The target was a hemerythrin-like domain-containing protein from Pseudomonadota.

Target sequence: METITTLLSQQHHDCDKLFAQTEASVATTQWERATTDFDRFLAAMEQHFTREEQILFPQVENHMGHTGGPTAVMRMEHEQMRQIFTEMAACITHSDQEQYLGLAETLLILMQQHNAKEEQILYPMSDNLLSHQFPALLEQLHQPGNKV

Starting binder sequence: EQEEEKKEEEEFMENALKALEKFLDELFDDGTLDDKERKKFDKYIDEVEKIFKEAIESDDDDDIEEIFKNFWQKVFNIIDELFFFIFKRRRRR

This is the structural model for those sequences.
């Protein structure tokens, strides 16, 4: 049975795979491929973040009655990662392998910690509290997010 | 309205504690954490449980918002520490 946890954790796995593909292209200095792979990674990450920021997090925040709880931490970490994405894009544009791989090490740790907090805490918590909305809510989380 | 929102946040907090304990159980059962390490993280969970009890007992709206914020920060710090610890152990192998 599909849940918030299983649906969004699969999106994390899909993003992890694209991240690894991009790192491989950079490590072998295949810059045209690295550009394509990074663009796919970035699109997948932004799609995932947008689903959370526009659908999941507001549902949690509405139930809590404020925005200063766990979703504030997640939103801040999304912005941290977006800043790193910008730096990594510049590295690909300038064919800077060493800088890209250093940023990728940092991003890997941040993604793993971030994803763990969601998968172990936020997603199961959300499943417990939002399951009465699951047909409609889960359908929304499958749809392409709106870019702002 | 504020009492209903407090009850809903307390439910979120309770669910988060259950999820965190389940995660620690899983890491202990699969051998990722040993007995000493599990006891260390149990002490961190005891601290978070005290914050939860403080939230339940509070009747001051301004005070309780800070207690909620502190609770979520502590829960997420435990997850960050667990992953830092796991990474450190992998590097020693």
């Amino acid at each position: 049975m599909e849940t918030i946890t299983t649906l969004l954790s699969q999106q994390h796995h899909d993003c992890d795979k694209l991240f690894a593909q991009t790192e491989a292209s950079v490590a072998t200095t295949q810059w045209e491929r690295a550009t394509t792979d990074f663009d796919r990674f970035l699109a997948a990450m932004e799609q995932h973040f947008t689903r959370e920021e526009q659908i999941l997090f507001p549902q949690v925040e509405n139930h809590m009655g404020h925005t200063g709880g766990p979703t504030a931490v997640m939103r801040m970490e999304h912005e941290q990662m977006r800043q790193i994405f910008t730096e990594m894009a510049a590295c690909i544009t300038h064919s800077d392998q060493e800088q890209y791989l250093g940023l990728a090490e940092t991003l890997l740790i941040l993604m793993q910690q971030h994803n763990a907090k969601e998968e172990q805490i936020l997603y199961p918590m959300s499943d417990n509290l939002l399951s009465h909305q699951f047909p409609a809510l889960l359908e929304q989380l499958h749809q392409p997010g709106n870019k702002v | 309205e504020q009492e209903e929102e407090k009850k809903e946040e307390e439910e979120f907090m309770e669910n988060a504690l259950k999820a965190l304990e389940k995660f620690l159980d899983e890491l202990f059962d699969d051998g990722t954490l040993d007995d000493k390490e599990r006891k260390k993280f149990d002490k961190y969970i005891d601290e978070v449980e005290k914050i939860f009890k403080e939230a339940i007992e509070s009747d001051d709206d301004d005070d309780i918002e800070e207690i909620f914020k502190n609770f979520w920060q502590k829960v997420f710090n435990i997850i960050d520490e667990l992953f830092f610890f796991i990474f450190k152990r992998r590097r020693r192998r």

All structures and effects on binding described here were computed predictions, plausible perhaps, but never measured.

The first candidate made two replacements in the binder, E8K in helix 1 and F76H in helix 3. E8 had rested against the target's H63, while F76 had sat among the target's P70, V73, M74, K117 and I121. Predicted affinity was far lower, and the starting design remained the parent sequence. The binder could not be placed reliably on the target, so there were no new contacts to interpret. A polar histidine probably suited the largely hydrophobic surroundings of F76 poorly, although the charge reversal at position 8 may have contributed.

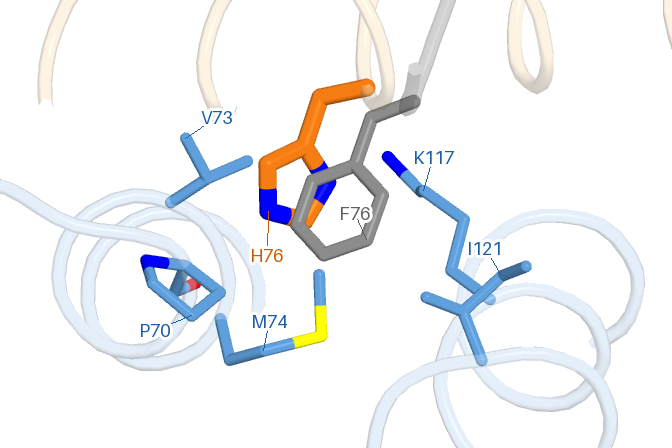
F76H is shown with the target's P70, V73, M74, K117 and I121, with the old side chain in gray, the new one in orange and target residues in blue. In every panel, a dashed line is a polar contact in that particular model; some don't hold up in repeat predictions, and the text doesn't count them.

The next candidate paired E26R in helix 1 with F84L in helix 3. E26 had only grazed the target's Q120, and F84 had made no lasting contact. The pair was predicted to stabilize the complex and entered the parent sequence. R26 formed a hydrogen bond to Q120, while L84 lightly touched the target's I109 and Q113. Arginine's reach and hydrogen bond donors plausibly suited the glutamine, but neither replacement was tested alone.

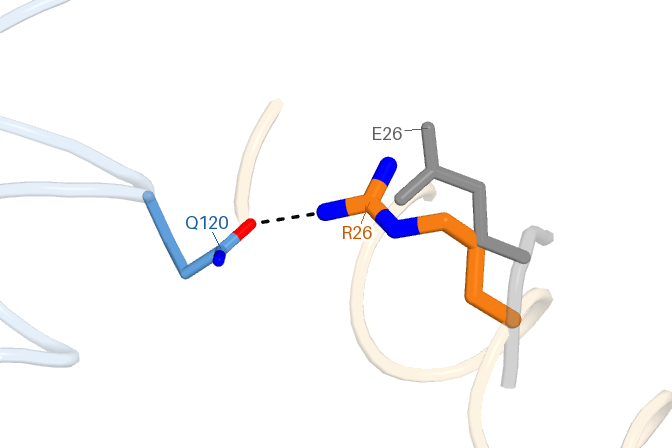
E26R is shown beside the target's Q120.

A19L changed a helix 1 alanine that had just reached the target's Q120 and I121. Predicted affinity was higher, and the replacement was carried forward. L19 lay against the target's I121 and P124, suggesting that the larger side chain covered a hydrophobic patch that alanine had left mostly open.

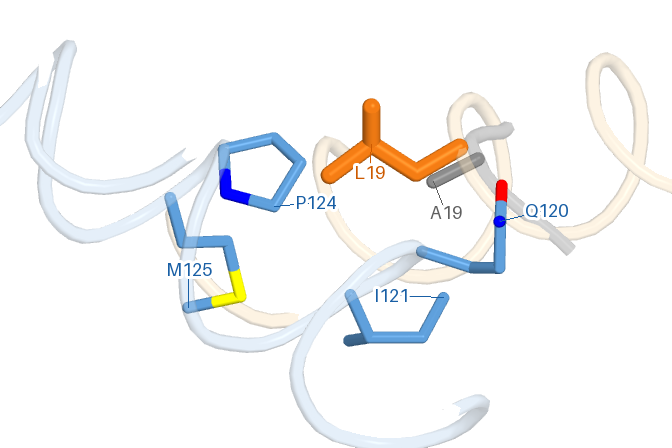
A19L is shown with the target's Q120, I121, P124 and M125.

Near the end of helix 3, F87E put an acid in place of a ring that had leaned on the target's I109. Predicted binding was essentially unchanged, and the parent sequence was kept. E87 still lay against I109, perhaps because its methylene groups provided as much nonpolar surface as that contact needed.

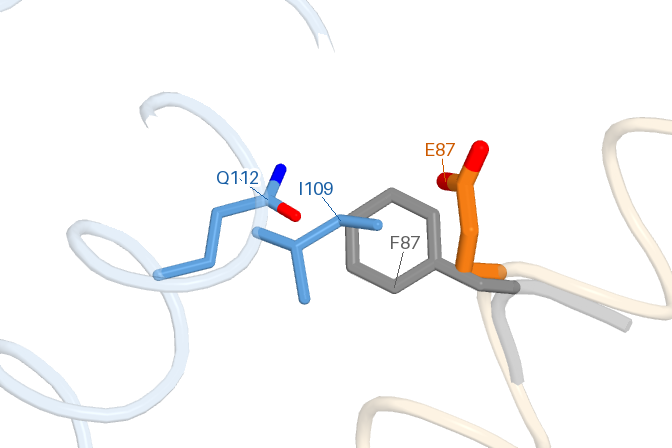
F87E appears alongside the target's I109 and Q112.

L19I and F76S were tried together. L19 had covered the target's I121 and P124, and F76 had occupied the target pocket formed by P70, V73, M74, K117 and I121. The combination was predicted to diminish binding and was dropped. I19 kept I121 but missed P124, and S76 offered a hydrogen bond to K117 in place of the ring's packing. Elsewhere, the binder's E9 and F68 gained contacts with the target's M64 and H66, respectively. Emptying the pocket seemed the likelier cost, though the branching of isoleucine may also have mattered.

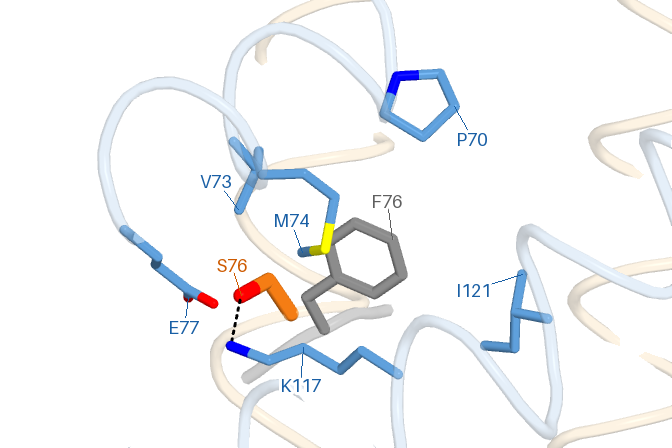
F76S is shown among the target's P70, V73, M74, E77, K117 and I121.

E8T shortened and neutralized a helix 1 residue that, in the parent sequence, merely brushed the target's H63. Predicted affinity stayed about level, so the replacement was not adopted. T8 had no consistent contact with the target, which suggested that the touch on H63 had been worth little.

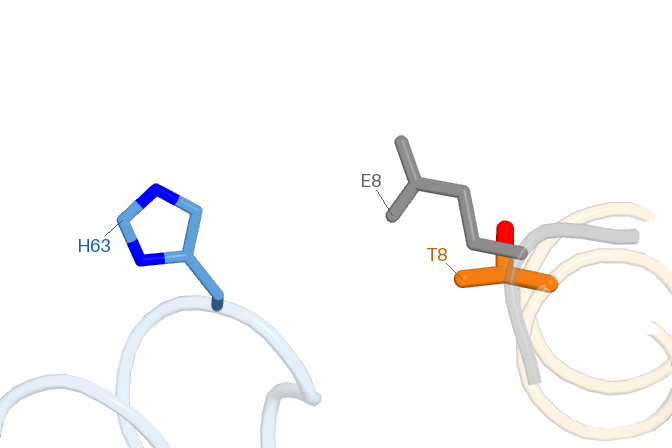
E8T is drawn next to the target's H63.

Another candidate combined L20K in helix 1 with F87V in helix 3. L20 had made glancing contact with the target's I121, and F87 had rested on the target's I109. This was predicted to destabilize the complex greatly, and the parent sequence stood. Neither new residue held a contact with the target, although the binder's A16 now met the target's M125. Valine may have been too short to reach I109 as glutamate had, or lysine may have disturbed hydrophobic packing within the binder. The lost contacts alone did not clearly explain so large a drop.

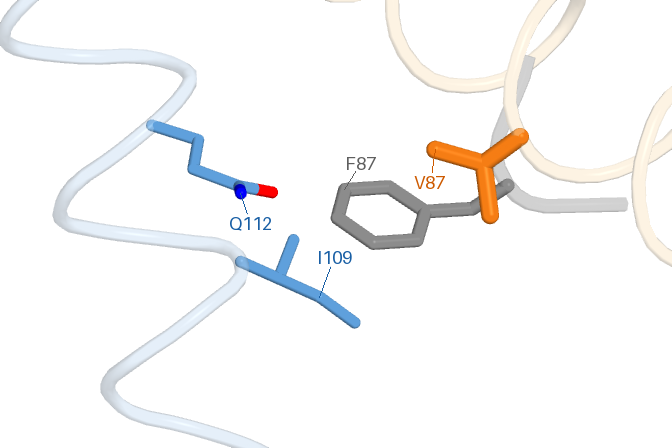
F87V is shown with the target's I109 and Q112.

R91A removed a helix 3 arginine that had formed a salt bridge with the target's E105. The predicted stability of the complex hardly moved, and R91 was retained. Alanine made no stable contact there. The bridge was probably exposed to water, where ion pairs often yield little net benefit.

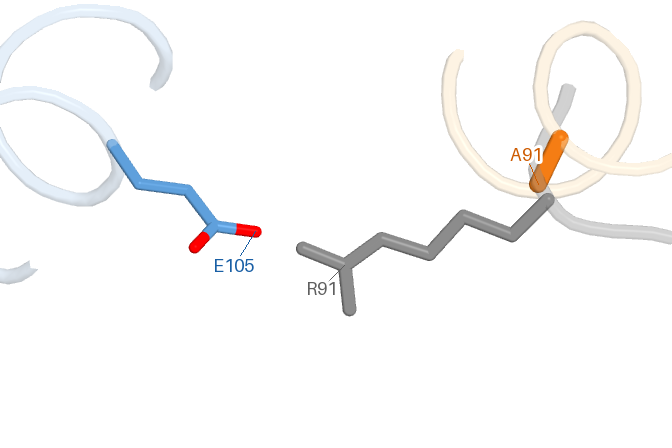
R91A appears with the target's E105.

In helix 3, W72V replaced a tryptophan that had spread across the target's M64, G69, P70 and M125. Predicted affinity was about the same, and the parent sequence did not change. V72 touched only P70, but other binder residues made new contacts: F68 with the target's M64, N15 with its M125, and F12 with its P70, at the expense of its L129. These neighbors may have made up for the missing ring.

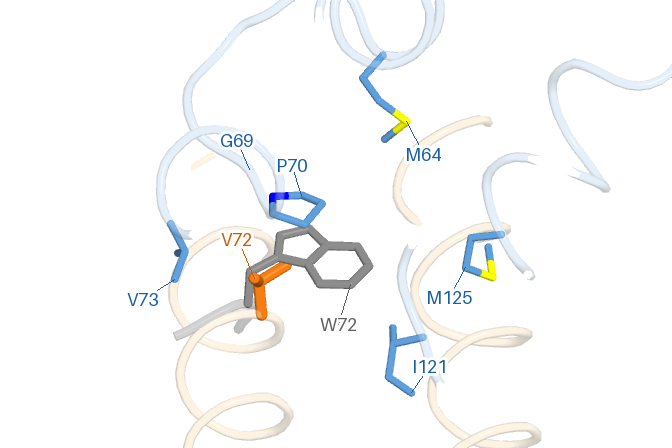
W72V is shown amid the target's M64, G69, P70, V73, I121 and M125.

F23R in helix 1 came with L84T in helix 3. F23 had lain against the target's Q120, while L84 had skimmed the target's I109 and Q113. Predicted affinity was lower, and both were discarded. R23 still contacted Q120, and T84 hydrogen bonded to Q113. The binder's F68 and D80 gained packing against the target's H66 and K117, but its R26 lost the bond to Q120 and its F83 left the target's A116. A second arginine so near R26 may have pushed that residue away, though the threonine could have shared the blame.

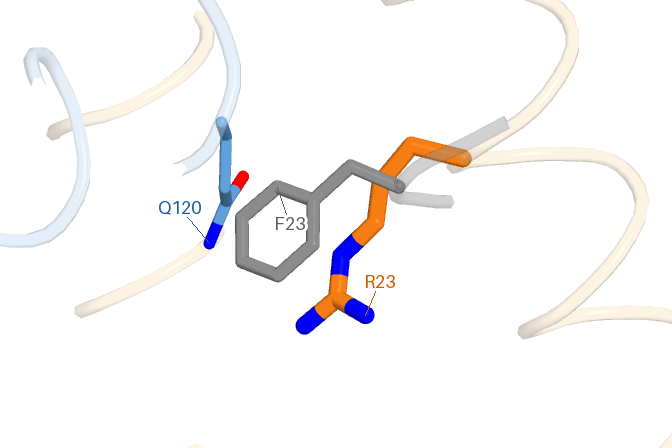
F23R is drawn beside the target's Q120.

D80Q altered a helix 3 aspartate that had formed a salt bridge with the target's K117. D80 had also packed against the target's Q113, made a backbone hydrogen bond with it, and sat near the like charge of the target's E77. The replacement was predicted to destabilize the complex and was not kept. Q80 preserved both interactions with Q113 but lost the salt bridge. Attraction to K117 therefore appeared to outweigh any repulsion from E77.

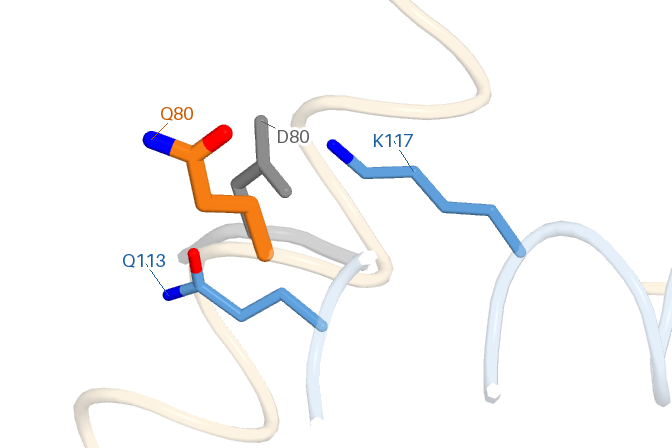
D80Q is shown with the target's Q113 and K117.

N15L in helix 1 and V48P in helix 2 changed two residues that had lacked regular contact with the target. Predicted binding was comparable to that of the parent sequence, which stayed in place. L15 reached the target's M125 and N128, while P48 remained out of contact. Either the added packing was worth little, or its benefit was offset by proline's tendency to disrupt a helix.

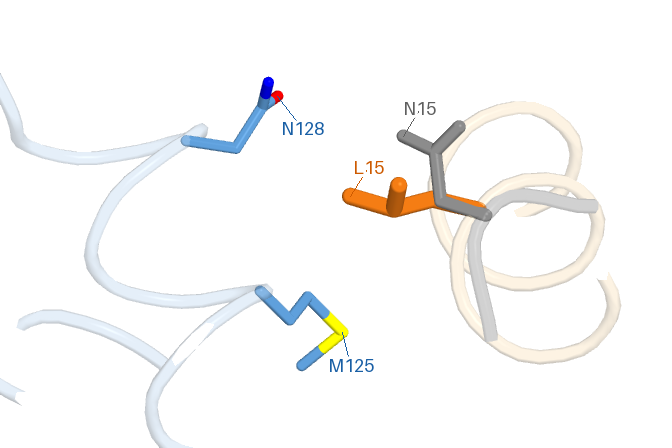
N15L appears next to the target's M125 and N128.

The following candidate joined E9K in helix 1 to I79V in helix 3. E9 had hydrogen bonded to the target's H66, and I79 had nestled against the target's K117 and I121. There was no clear change in predicted affinity, and neither was carried forward. K9 lay against H66, and V79 touched the target's A116 and K117 but not I121. The binder's F68 gained the target's M64 and G69, and its D80 packed against K117, while its F12 and F83 lost the target's M125 and A116, respectively. These gains and losses may have roughly cancelled.

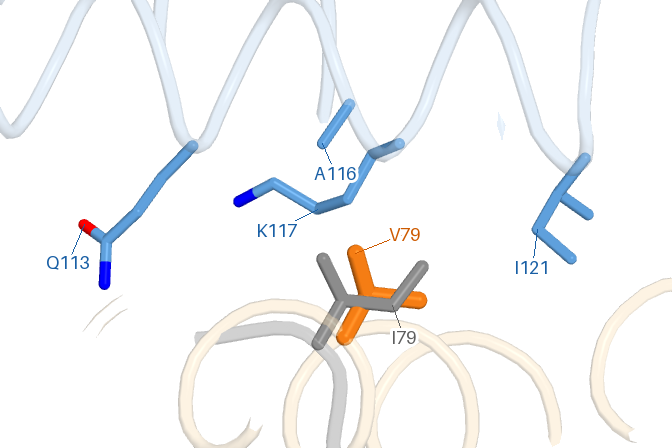
I79V is shown with the target's Q113, A116, K117 and I121.

L19S and W72F made two interface residues smaller. L19 had contacted the target's I121 and P124, and W72 the target's M64, G69, P70 and M125. The complex was predicted to be about as stable as before, so the parent sequence was retained. S19 only grazed the target's Q120 and I121, whereas F72 met P70, I121 and M125. The binder's F68 also settled against the target's M64, H66 and G69. Given the earlier benefit of leucine, this rearranged aromatic packing may have compensated for its removal.

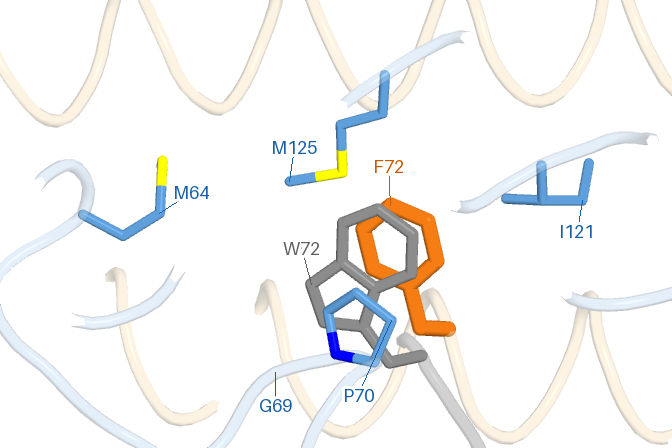
W72F is drawn among the target's M64, G69, P70, I121 and M125.

F12V in helix 1 and F83E in helix 3 each removed a phenylalanine. F12 had touched the target's M64, M125 and L129, and F83 the target's Q112, Q113 and A116. Together they were predicted to boost binding, and this candidate became the parent sequence. V12 kept only M125, and E83 kept Q113 and A116, while the binder's D80 and L84 gained packing against the target's K117 and I109. Shedding bulk may have let helix 3 sit more snugly, but the contacts did not establish this, and neither replacement could be credited separately.

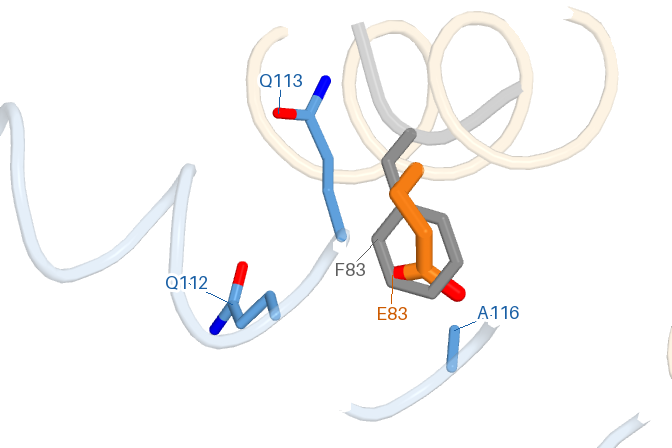
F83E is shown alongside the target's Q112, Q113 and A116.

A16E and L19M lay about a turn apart on helix 1. A16 had made slight contact with the target's I121, and L19 had rested on both I121 and the neighboring P124. Predicted affinity was much lower, and the pair was rejected. E16 pressed against I121, and M19 found no steady partner. The binder's R26 and R91 lost their bonds to the target's Q120 and E105, although its E8 engaged the target's H63 and its V75 reached I121. Placing a charge against a hydrophobic residue while giving up the leucine's packing was a plausible cause.

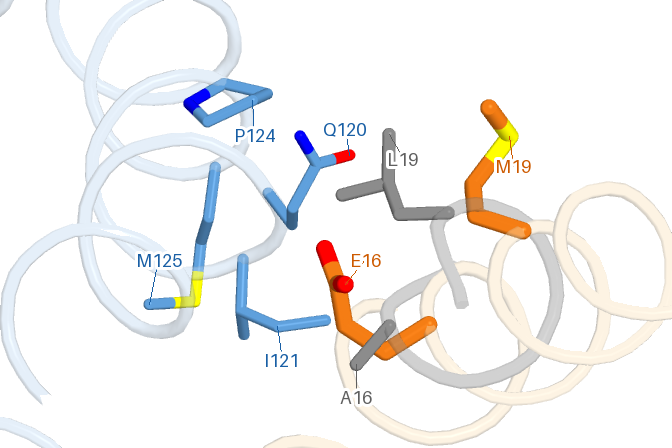
L19M and A16E are shown with the target's Q120, I121, P124 and M125.

E9M was combined with Y44M in helix 2. E9 had held a hydrogen bond to the target's H66, while Y44 had made no persistent contact. Predicted binding remained similar, and the parent sequence was left alone. Neither methionine engaged the target. The binder's F68 and W72 picked up the target's M64 and I121, while its V12 lost the target's M125. The bond to H66 seemed dispensable or easily compensated.

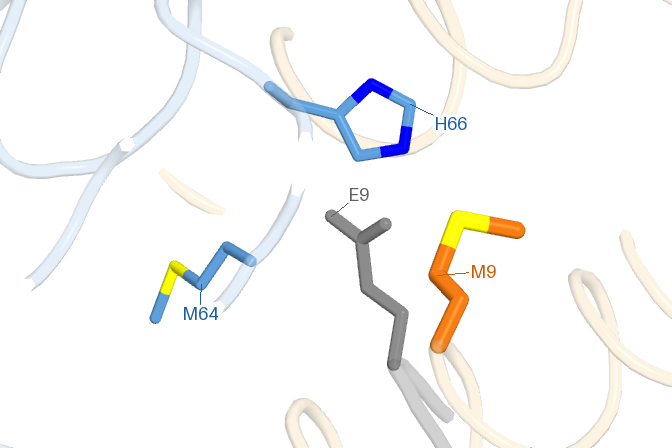
E9M appears with the target's M64 and H66.

E9M was also tried with D30E, both in helix 1. E9 again started from its hydrogen bond to the target's H66, and D30 had no regular target partner. Predicted affinity showed no real shift, and neither replacement was adopted. M9 brushed H66, and E30 stayed out of contact. The binder's E65 and F68 reached H66, with F68 also meeting the target's M64, while the binder's V12 again lost the target's M125. This supported the view that position 9 was tolerant.

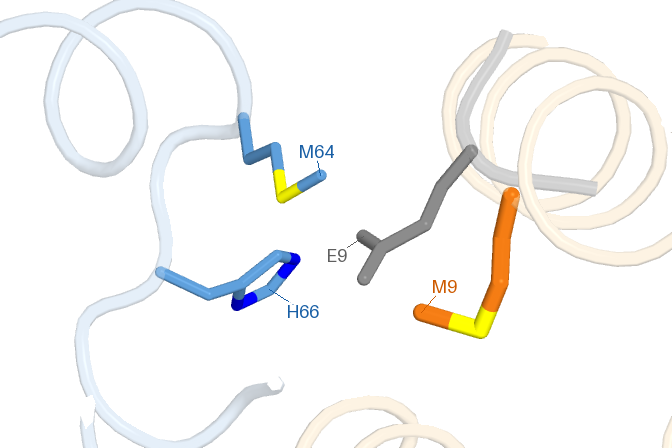
E9M is shown for this candidate beside the target's M64 and H66.

The best design overall carried F12V, A19L, E26R, F83E and F84L. Its predicted affinity was far higher than that of the starting design, and its interface was modelled with confidence.

Final binder sequence: EQEEEKKEEEEVMENALKLLEKFLDRLFDDGTLDDKERKKFDKYIDEVEKIFKEAIESDDDDDIEEIFKNFWQKVFNIIDELELFIFKRRRRR

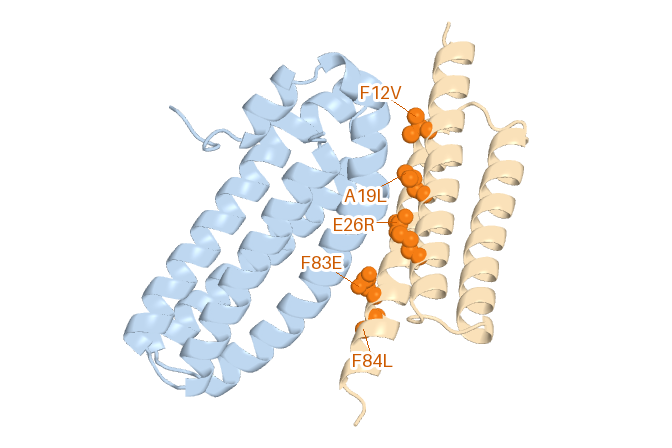
The whole final complex is shown with the target in pale blue, the binder in pale orange and the side chains that differ from the start as orange spheres.

Taken together, the predictions favored a binder that covered the target's hydrophobic surface around P70, I121 and M125, with polar partners alongside. On binder helix 3, they favored phenylalanine at position 76, in the pocket lined by the target's P70, V73, M74, K117 and I121, although its replacements were only tested in pairs. The acid at binder position 80, bridging to the target's K117, had direct support from a single replacement. The binder's W72 and I79 added hydrophobic packing, but smaller nonpolar residues were tolerated at both.

On binder helix 1, leucine was favored over alanine at position 19, against the target's I121 and P124, though serine was tolerated alongside W72F. The binder's F23 and R26 served the target's Q120 with packing and a hydrogen bond. R26, like the nonaromatic residues at binder positions 12, 83 and 84, was favored only as part of a pair. Binder positions 8, 9 and 91 appeared permissive, and position 87 accepted either phenylalanine or glutamate against the target's I109.

The predictions argued against neutralizing the binder's D80 and, less certainly because the replacements were paired, against polar residues at binder position 76, charges at 16 or 20, arginine at 23 and a short side chain at 87.